Side chain choices in a minibinder against a bacterial ester cyclase

A tyrosine on one strand of the target, a bacterial ester cyclase, lies at the center of the binding site, offering a ring to pack against and a hydroxyl for hydrogen bonding. The binder is a helical miniprotein of 66 residues. Every structure and every effect on binding described here is computed, not measured.

Target sequence: MDTTEQTKRVARAFFDACNSHDLDRIMDFFHQDLVHHARLSDYPKDGVAFVYDLTLKAFPDLRWNIVEMVAEDDRVCTLIHYEGTHRGDYLGLVDTGKQVSFYSINIARVRDGRFIEHRGVLDELHLLAQIGALPEPFLAQMS

Starting binder sequence: SIMDLMYMREAELDPEARKVLEKVKAALANGESEETISKLFQELVTILQEKLKKTPSYKAAKKAMQ

That tyrosine is the target's Tyr43. On one side of it is a loop containing Arg39, Leu40 and Ser41, and on the other a helix bearing Gly47, Phe50 and Val51. The binder covers this surface mainly with its first and third helices. Each step mutates the template, meaning the best design so far, and is judged against it. Mutations carry forward only when the variant becomes the new template.

Step 1. The binder receives Phe41→Leu and Lys62→Tyr. Phe41, in helix 3, rests on the target's Leu40 and Ser41, while Lys62, in helix 4, has no steady partner. Predicted binding deteriorates after these mutations. The variant cannot be placed reliably on the target, so its contacts are unknown. Leucine may cover the loop less fully than the ring does, but either mutation could be responsible.

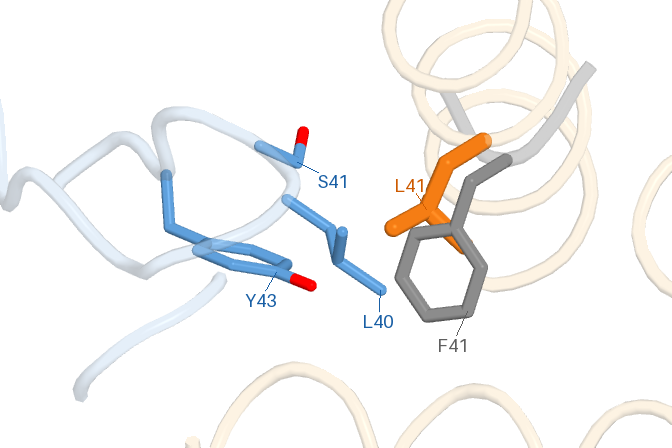
Phe41→Leu, with the old side chain in gray, the new one in orange, and the target's Leu40, Ser41 and Tyr43 in blue. These views use one predicted model apiece and draw its polar contacts as dashes; the description keeps to bonds found in a majority of the models.

Step 2. Met3→Phe changes a helix 1 residue nestled among the target's His36, Tyr43, Val48 and Val51. With this mutation, the binder is predicted to grip the target about as well as before, and the template stays. Phenylalanine touches the same residues, which suggests that the pocket has room for a ring but gains little from the ring alone.

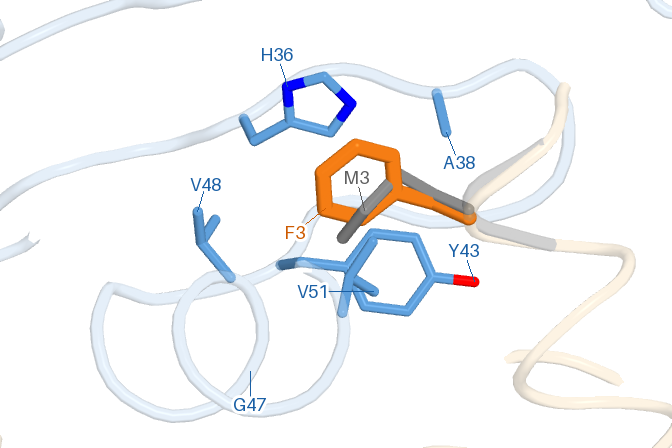
Met3→Phe among the target's His36, Tyr43, Val48 and Val51.

Step 3. Met6→Phe is paired with Phe41→Leu. Met6, in helix 1, lies against the target's Val51, Leu54, Tyr90 and Leu91, and Phe41 against its Leu40 and Ser41. The pair appears detrimental to modelled binding, and no dependable pose emerges. A rigid ring may fit poorly where methionine can bend. However, Phe41→Leu also features in step 1 and could account for both losses.

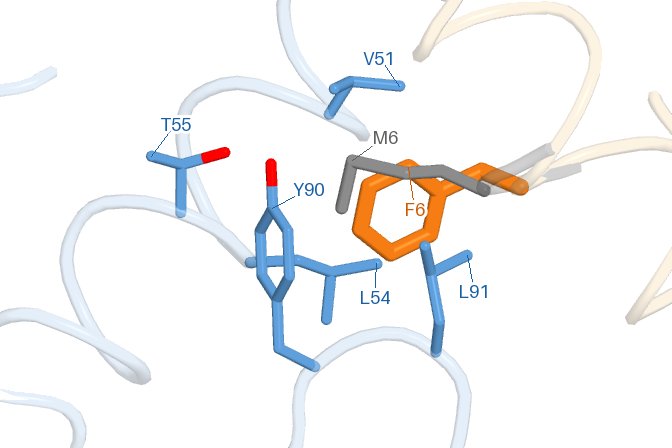
Met6→Phe beside the target's Val51, Leu54, Tyr90 and Leu91.

Step 4. Arg9→Pro replaces a helix 1 side chain that lies along the target's loop at Leu91 and Gly92. Computed binding deteriorates sharply, and the binder's placement becomes uncertain. Proline has neither arginine's reach nor the backbone NH that a helix uses for hydrogen bonding, so it probably gives up the loop contact and distorts the helix too.

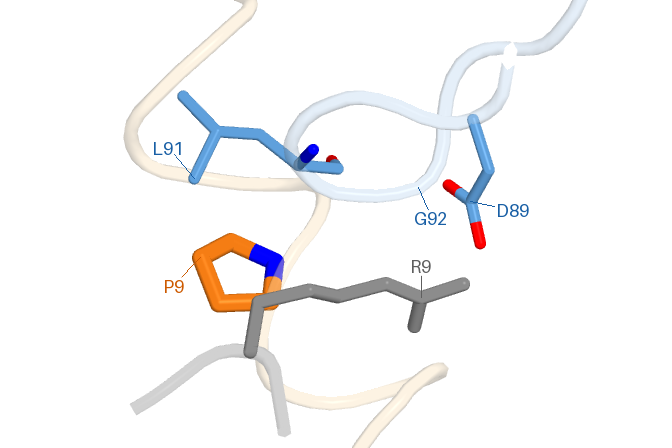
Arg9→Pro, laid onto the template's pose, near the target's Asp89, Leu91 and Gly92.

Step 5. Tyr7→Phe alters a helix 1 residue that packs against the target's Tyr43 and Phe50 and hydrogen bonds to the backbone of its Gly47. With this mutation, the binder is expected to grip the target far worse. There is no trustworthy pose to inspect. Since only the hydroxyl is removed, that group plausibly helps to position the ring against the target's helix.

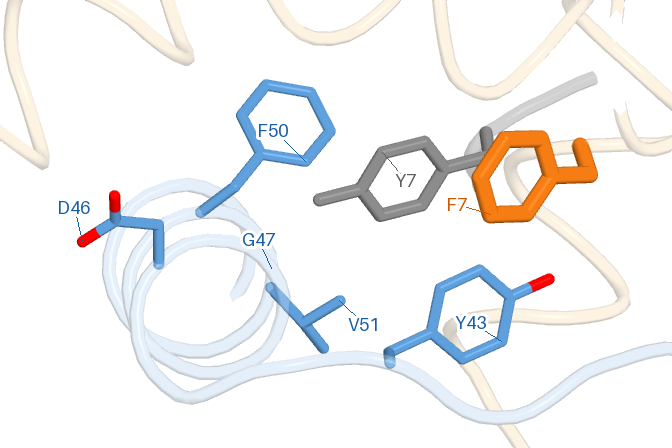
Tyr7→Phe with the target's Tyr43, Gly47 and Phe50.

Step 6. Tyr7→Ser and Phe41→Val exchange two rings for small side chains. The first ring meets the target's Tyr43, Gly47 and Phe50, the second its Leu40 and Ser41. The combination appears detrimental to predicted binding and leaves the new contacts unresolved. Lost packing at either position is a reasonable explanation, though the contacts do not show why the loss is milder than in step 5.

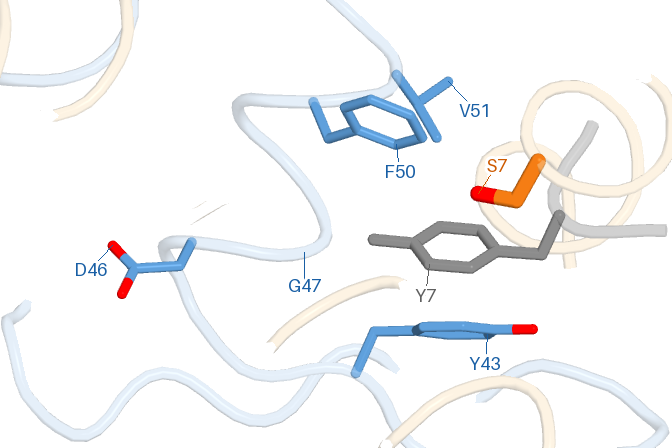
Tyr7→Ser, laid onto the template's pose, with the target's Tyr43, Gly47 and Phe50.

Step 7. Met65→Leu falls near the end of helix 4, where methionine makes no lasting contact with the target. Predicted binding remains comparable, and the mutation is not kept. Leucine finds no steady partner either, so the swap presumably changes little at the interface.

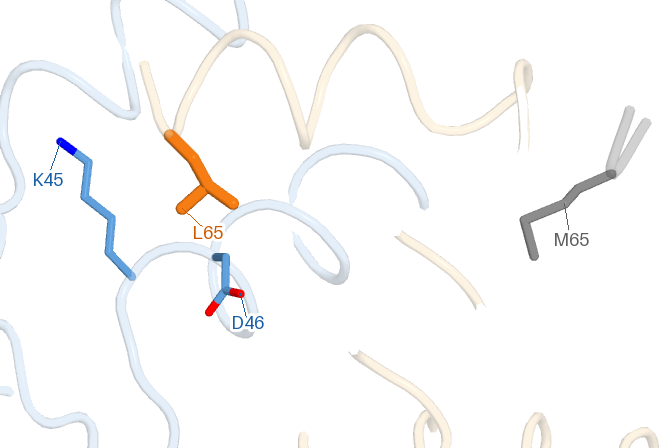
Met65→Leu, with the old binder laid onto the new pose, near the target's Lys45 and Asp46.

Step 8. Asp4→Pro replaces a helix 1 aspartate that hydrogen bonds to the target's Tyr43 and to the backbone of its Arg39 and Leu40, while also leaning on Leu40. With proline here, the modelled grip is worse, and the binder has no well-defined position. A carboxylate is well suited to accepting hydrogen bonds from a loop's backbone NH groups. Proline's side chain cannot do this, which likely explains the loss.

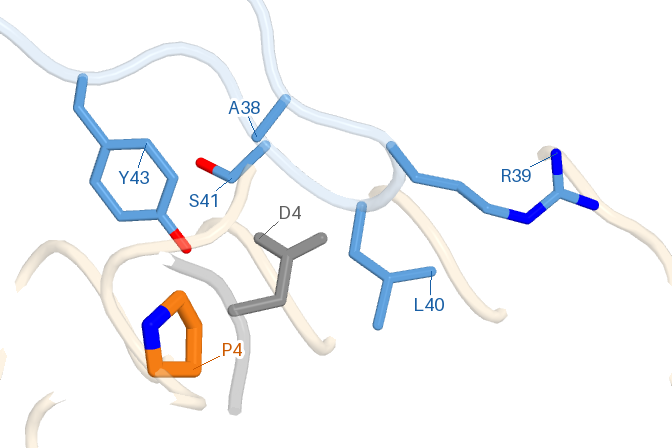
Asp4→Pro, laid onto the template's pose, by the target's Arg39, Leu40 and Tyr43.

Step 9. Asp4→Phe puts a large hydrophobic group in place of the same link to the target's Arg39, Leu40 and Tyr43. The mutation appears detrimental to computed binding, again without a reliable pose. Phenylalanine and proline differ greatly in shape, so the simplest reading is that both suffer from losing aspartate's hydrogen bonds.

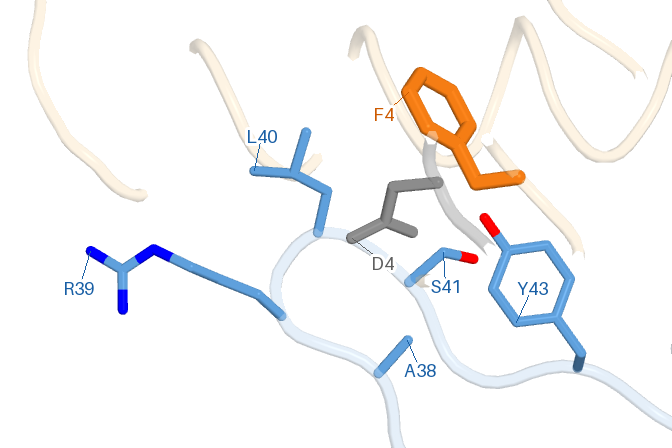
Asp4→Phe, laid onto the template's pose, by the target's Arg39, Leu40 and Tyr43.

Step 10. Ala61→Val enlarges a helix 4 residue that has no consistent contact with the target. Modelled binding remains comparable, so the starting design is still the template. Valine does reach the target's Ala49 and Asp53, but a small contact at the rim may bury too little surface to matter.

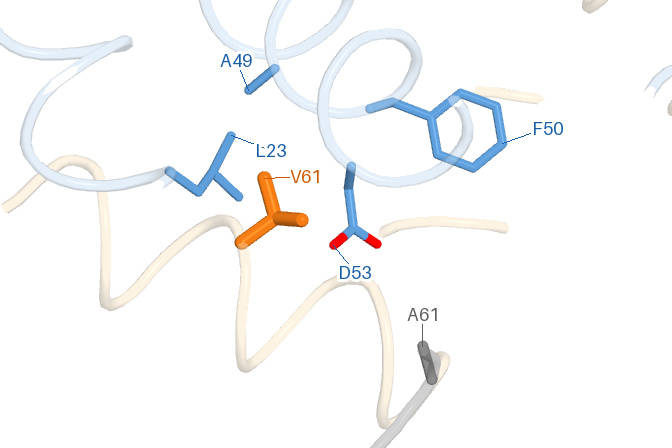
Ala61→Val, with the old binder laid onto the new pose, near the target's Ala49 and Asp53.

Step 11. Met3→Tyr comes with Phe41→Met. Met3 occupies the pocket formed by the target's His36, Tyr43, Val48 and Val51, and Phe41 covers its Leu40 and Ser41. With both mutations, the binder is predicted to grip the target better, and this variant becomes the template. Each new side chain keeps its predecessor's partners. Elsewhere, the binder's Leu5 now touches the target's Glu124, while the binder's Tyr7 loses its hydrogen bond to the target's Gly47, so that bond alone may not explain step 5. Tyrosine may fill the pocket more fully, or methionine may adapt better to the loop, but neither mutation is tested alone.

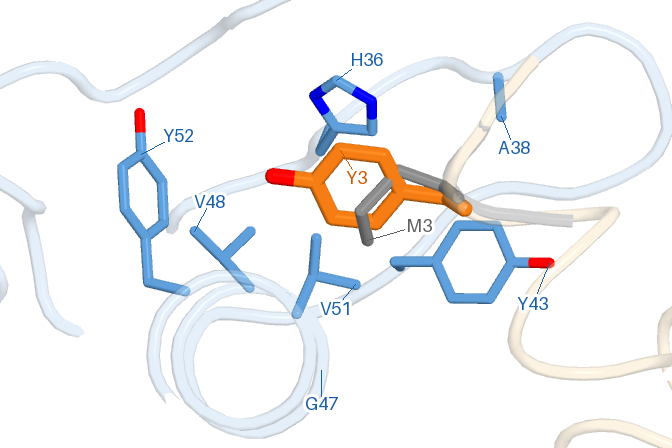
Met3→Tyr among the target's His36, Tyr43, Val48, Val51 and Tyr52.

Step 12. Ile2→Met changes the start of helix 1, where isoleucine packs against the target's Tyr90 and Glu124 and its backbone hydrogen bonds to that glutamate. The mutation appears strongly detrimental to predicted binding, and no convincing pose is found. Both side chains are hydrophobic and similar in size, so isoleucine's compact, branched shape is probably what counts.

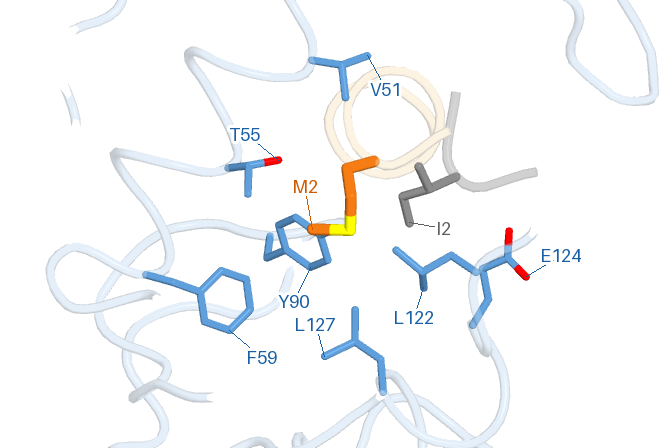
Ile2→Met, laid onto the template's pose, with the target's Tyr90, Leu122 and Glu124.

Step 13. Ala64→Leu lengthens a helix 4 side chain that only grazes the target's Asp24. Computed binding deteriorates after this mutation, and the variant's contacts cannot be assigned. Leucine might crowd the aspartate or shield its charge from water, but so faint an original contact explains little.

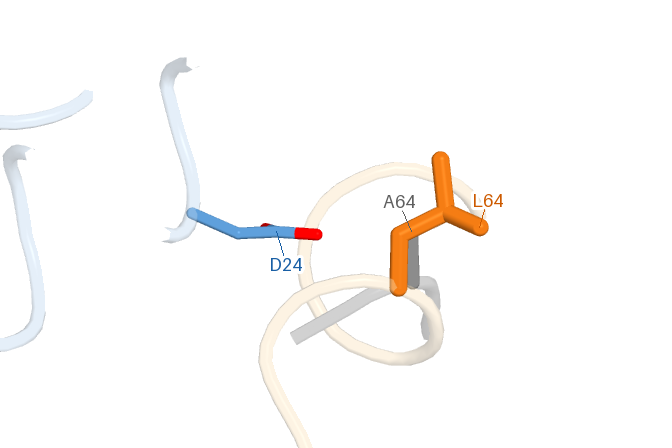
Ala64→Leu, laid onto the template's pose, next to the target's Asp24.

Step 14. Leu52→Phe changes a helix 3 residue that leans on the target's Phe50. With this mutation, the binder is predicted to grip the target far better, and Phe52 joins Tyr3 and Met41 in the template. The ring spans the target's Ala49, Phe50 and Asp53. The binder's Tyr7 also regains its hydrogen bond to the target's Gly47 backbone and now packs against that glycine and the target's Val51. The broader side chain likely covers more of the target's helix and helps helix 1 settle beside it.

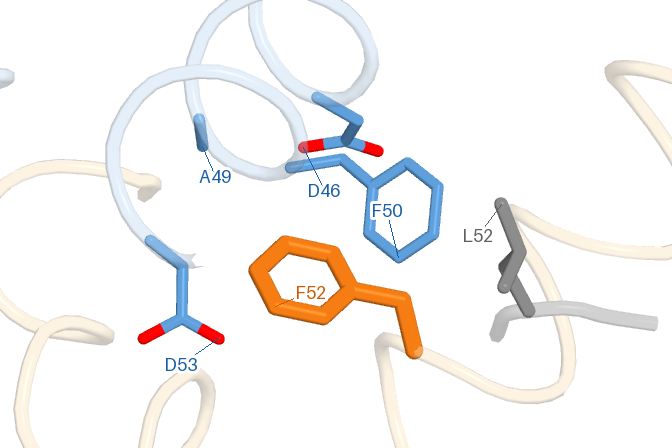
Leu52→Phe with the target's Asp46, Ala49, Phe50 and Asp53.

Step 15. Gln42→Phe replaces a helix 3 glutamine that, in the current template, hydrogen bonds to the target's Ser41 and to the backbone of its Asp42. The mutation appears highly detrimental to modelled binding, leaving the pose in doubt. A phenyl ring cannot replace those bonds, and it probably suits this polar edge poorly.

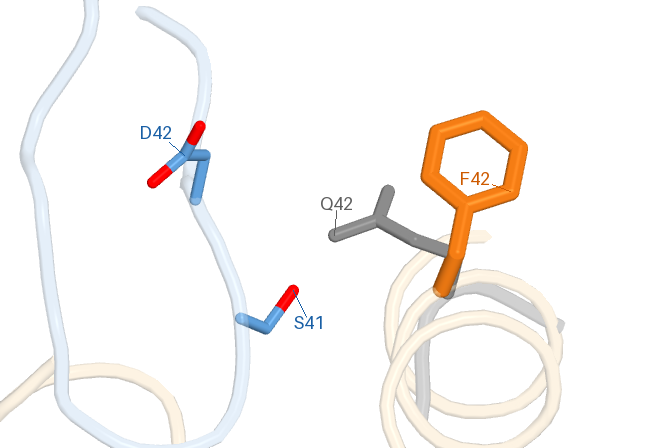
Gln42→Phe, laid onto the template's pose, beside the target's Ser41 and Asp42.

Step 16. Ile2→His brings a polar ring to the position where isoleucine meets the target's Glu124 through packing and a backbone hydrogen bond. Predicted binding deteriorates steeply, and the binder cannot be positioned with confidence. As with methionine, the likely difficulty is shape, perhaps compounded here by polarity.

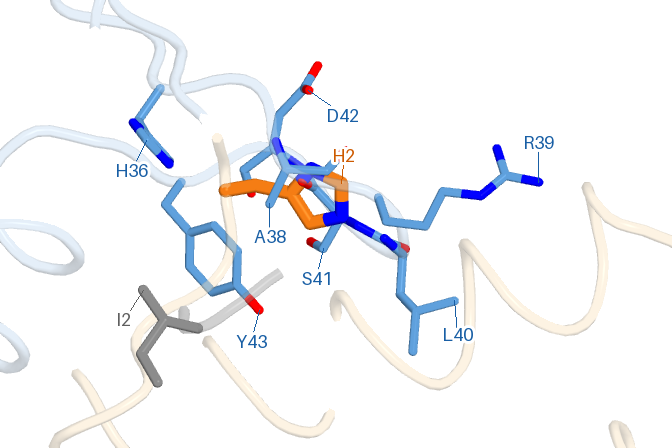
Ile2→His, laid onto the template's pose, with the target's His36, Arg39, Leu40 and Tyr43.

Step 17. Tyr3→Asn puts a short amide in place of the ring held among the target's His36, Tyr43, Val48 and Val51. With this mutation, the computed grip is far worse. The binder adopts a different pose, in which Asn3 has no stable contact. Methionine, phenylalanine and tyrosine all occupy this pocket, so asparagine is probably too small and polar to anchor there.

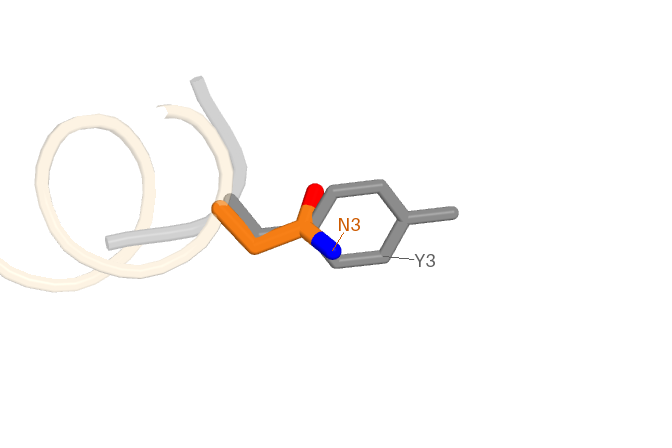
Tyr3→Asn, with the old binder laid onto the new pose and no target residue near enough to draw.

Step 18. Ile2→Leu and Asp4→Thr both alter the beginning of helix 1. Ile2 engages the target's Glu124, and Asp4 bonds to its Arg39, Leu40 and Tyr43. Together they appear severely detrimental to predicted binding. The binder shifts to another pose, where Leu2 merely brushes the target's Pro135 and Phe138 and Thr4 has no regular partner. Both positions are sensitive in earlier steps, so either mutation could be what dislodges the helix.

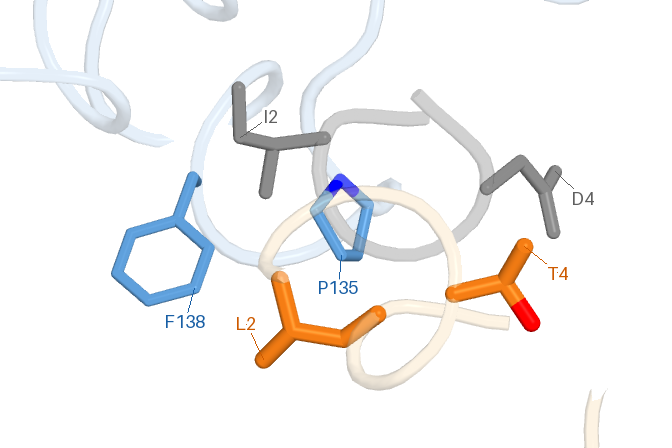
Ile2→Leu and Asp4→Thr, with the old binder laid onto the new pose, and the target's Pro135 and Phe138.

Step 19. Gln49→Val shortens a helix 3 side chain that, in the template, lies against the target's Asp46 and Gly47. Predicted binding improves greatly, and the variant becomes the template. Valine keeps only the Asp46 contact. In helix 4, the binder's Tyr58 and Met65 gain packing on the target's Met27 and Asp24, respectively, although its Lys62 nears the like charge of the target's Lys45. Salt bridges from the binder's Glu34 and Lys53 to the target's Arg39 and Asp46 disappear, as does a hydrogen bond from the binder's Ser57 to the target's Asp53. A compact side chain may let helices 3 and 4 sit more snugly, but these mixed changes do not fully explain so large a gain.

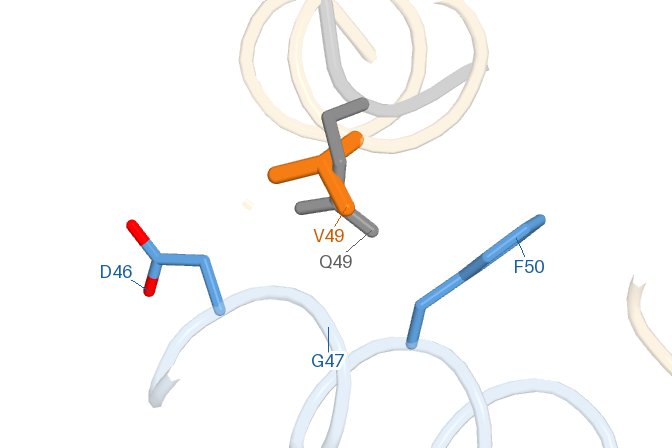
Gln49→Val beside the target's Asp46, Gly47 and Phe50.

The best design of the series carries Met3→Tyr, Phe41→Met, Gln49→Val and Leu52→Phe. It is predicted to bind far better than the starting design, and its interface is modelled with confidence.

Final binder sequence: SIYDLMYMREAELDPEARKVLEKVKAALANGESEETISKLMQELVTILVEKFKKTPSYKAAKKAMQ

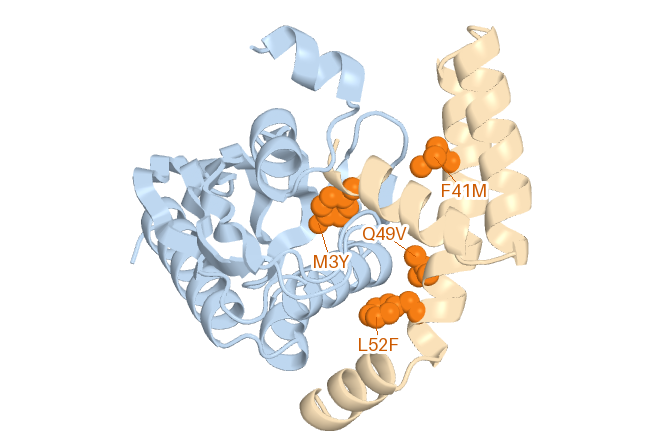
The whole final complex, with the target in pale blue, the binder in pale orange, and side chains that differ from the start as orange spheres.

Against this target, the predictions favor a binder anchored by helix 1. They prefer isoleucine at position 2, beside the target's Glu124, and a large, mostly hydrophobic side chain such as tyrosine at position 3, among the target's His36, Tyr43, Val48 and Val51. Aspartate suits position 4, where it bonds to the target's loop backbone and Tyr43. Position 7 does best with tyrosine, hydroxyl included, against the target's Gly47 and Phe50. The binder's Met6 and Arg9 extend the interface to the target's loop from Tyr90 to Gly92.

On helix 3, the largest predicted gains come from a compact valine at position 49 and an aromatic ring at position 52, over the target's Phe50. Glutamine at position 42 is preferred to phenylalanine, and methionine at position 41 is supported only in combination with Tyr3. Helix 4 adds contacts at the rim, but none of the mutations tried there improves predicted binding. The predictions argue against proline at positions 4 and 9, a small polar residue at position 3, reshaping Ile2, and trading hydrogen-bonding side chains at positions 4, 7 and 42 for purely hydrophobic ones.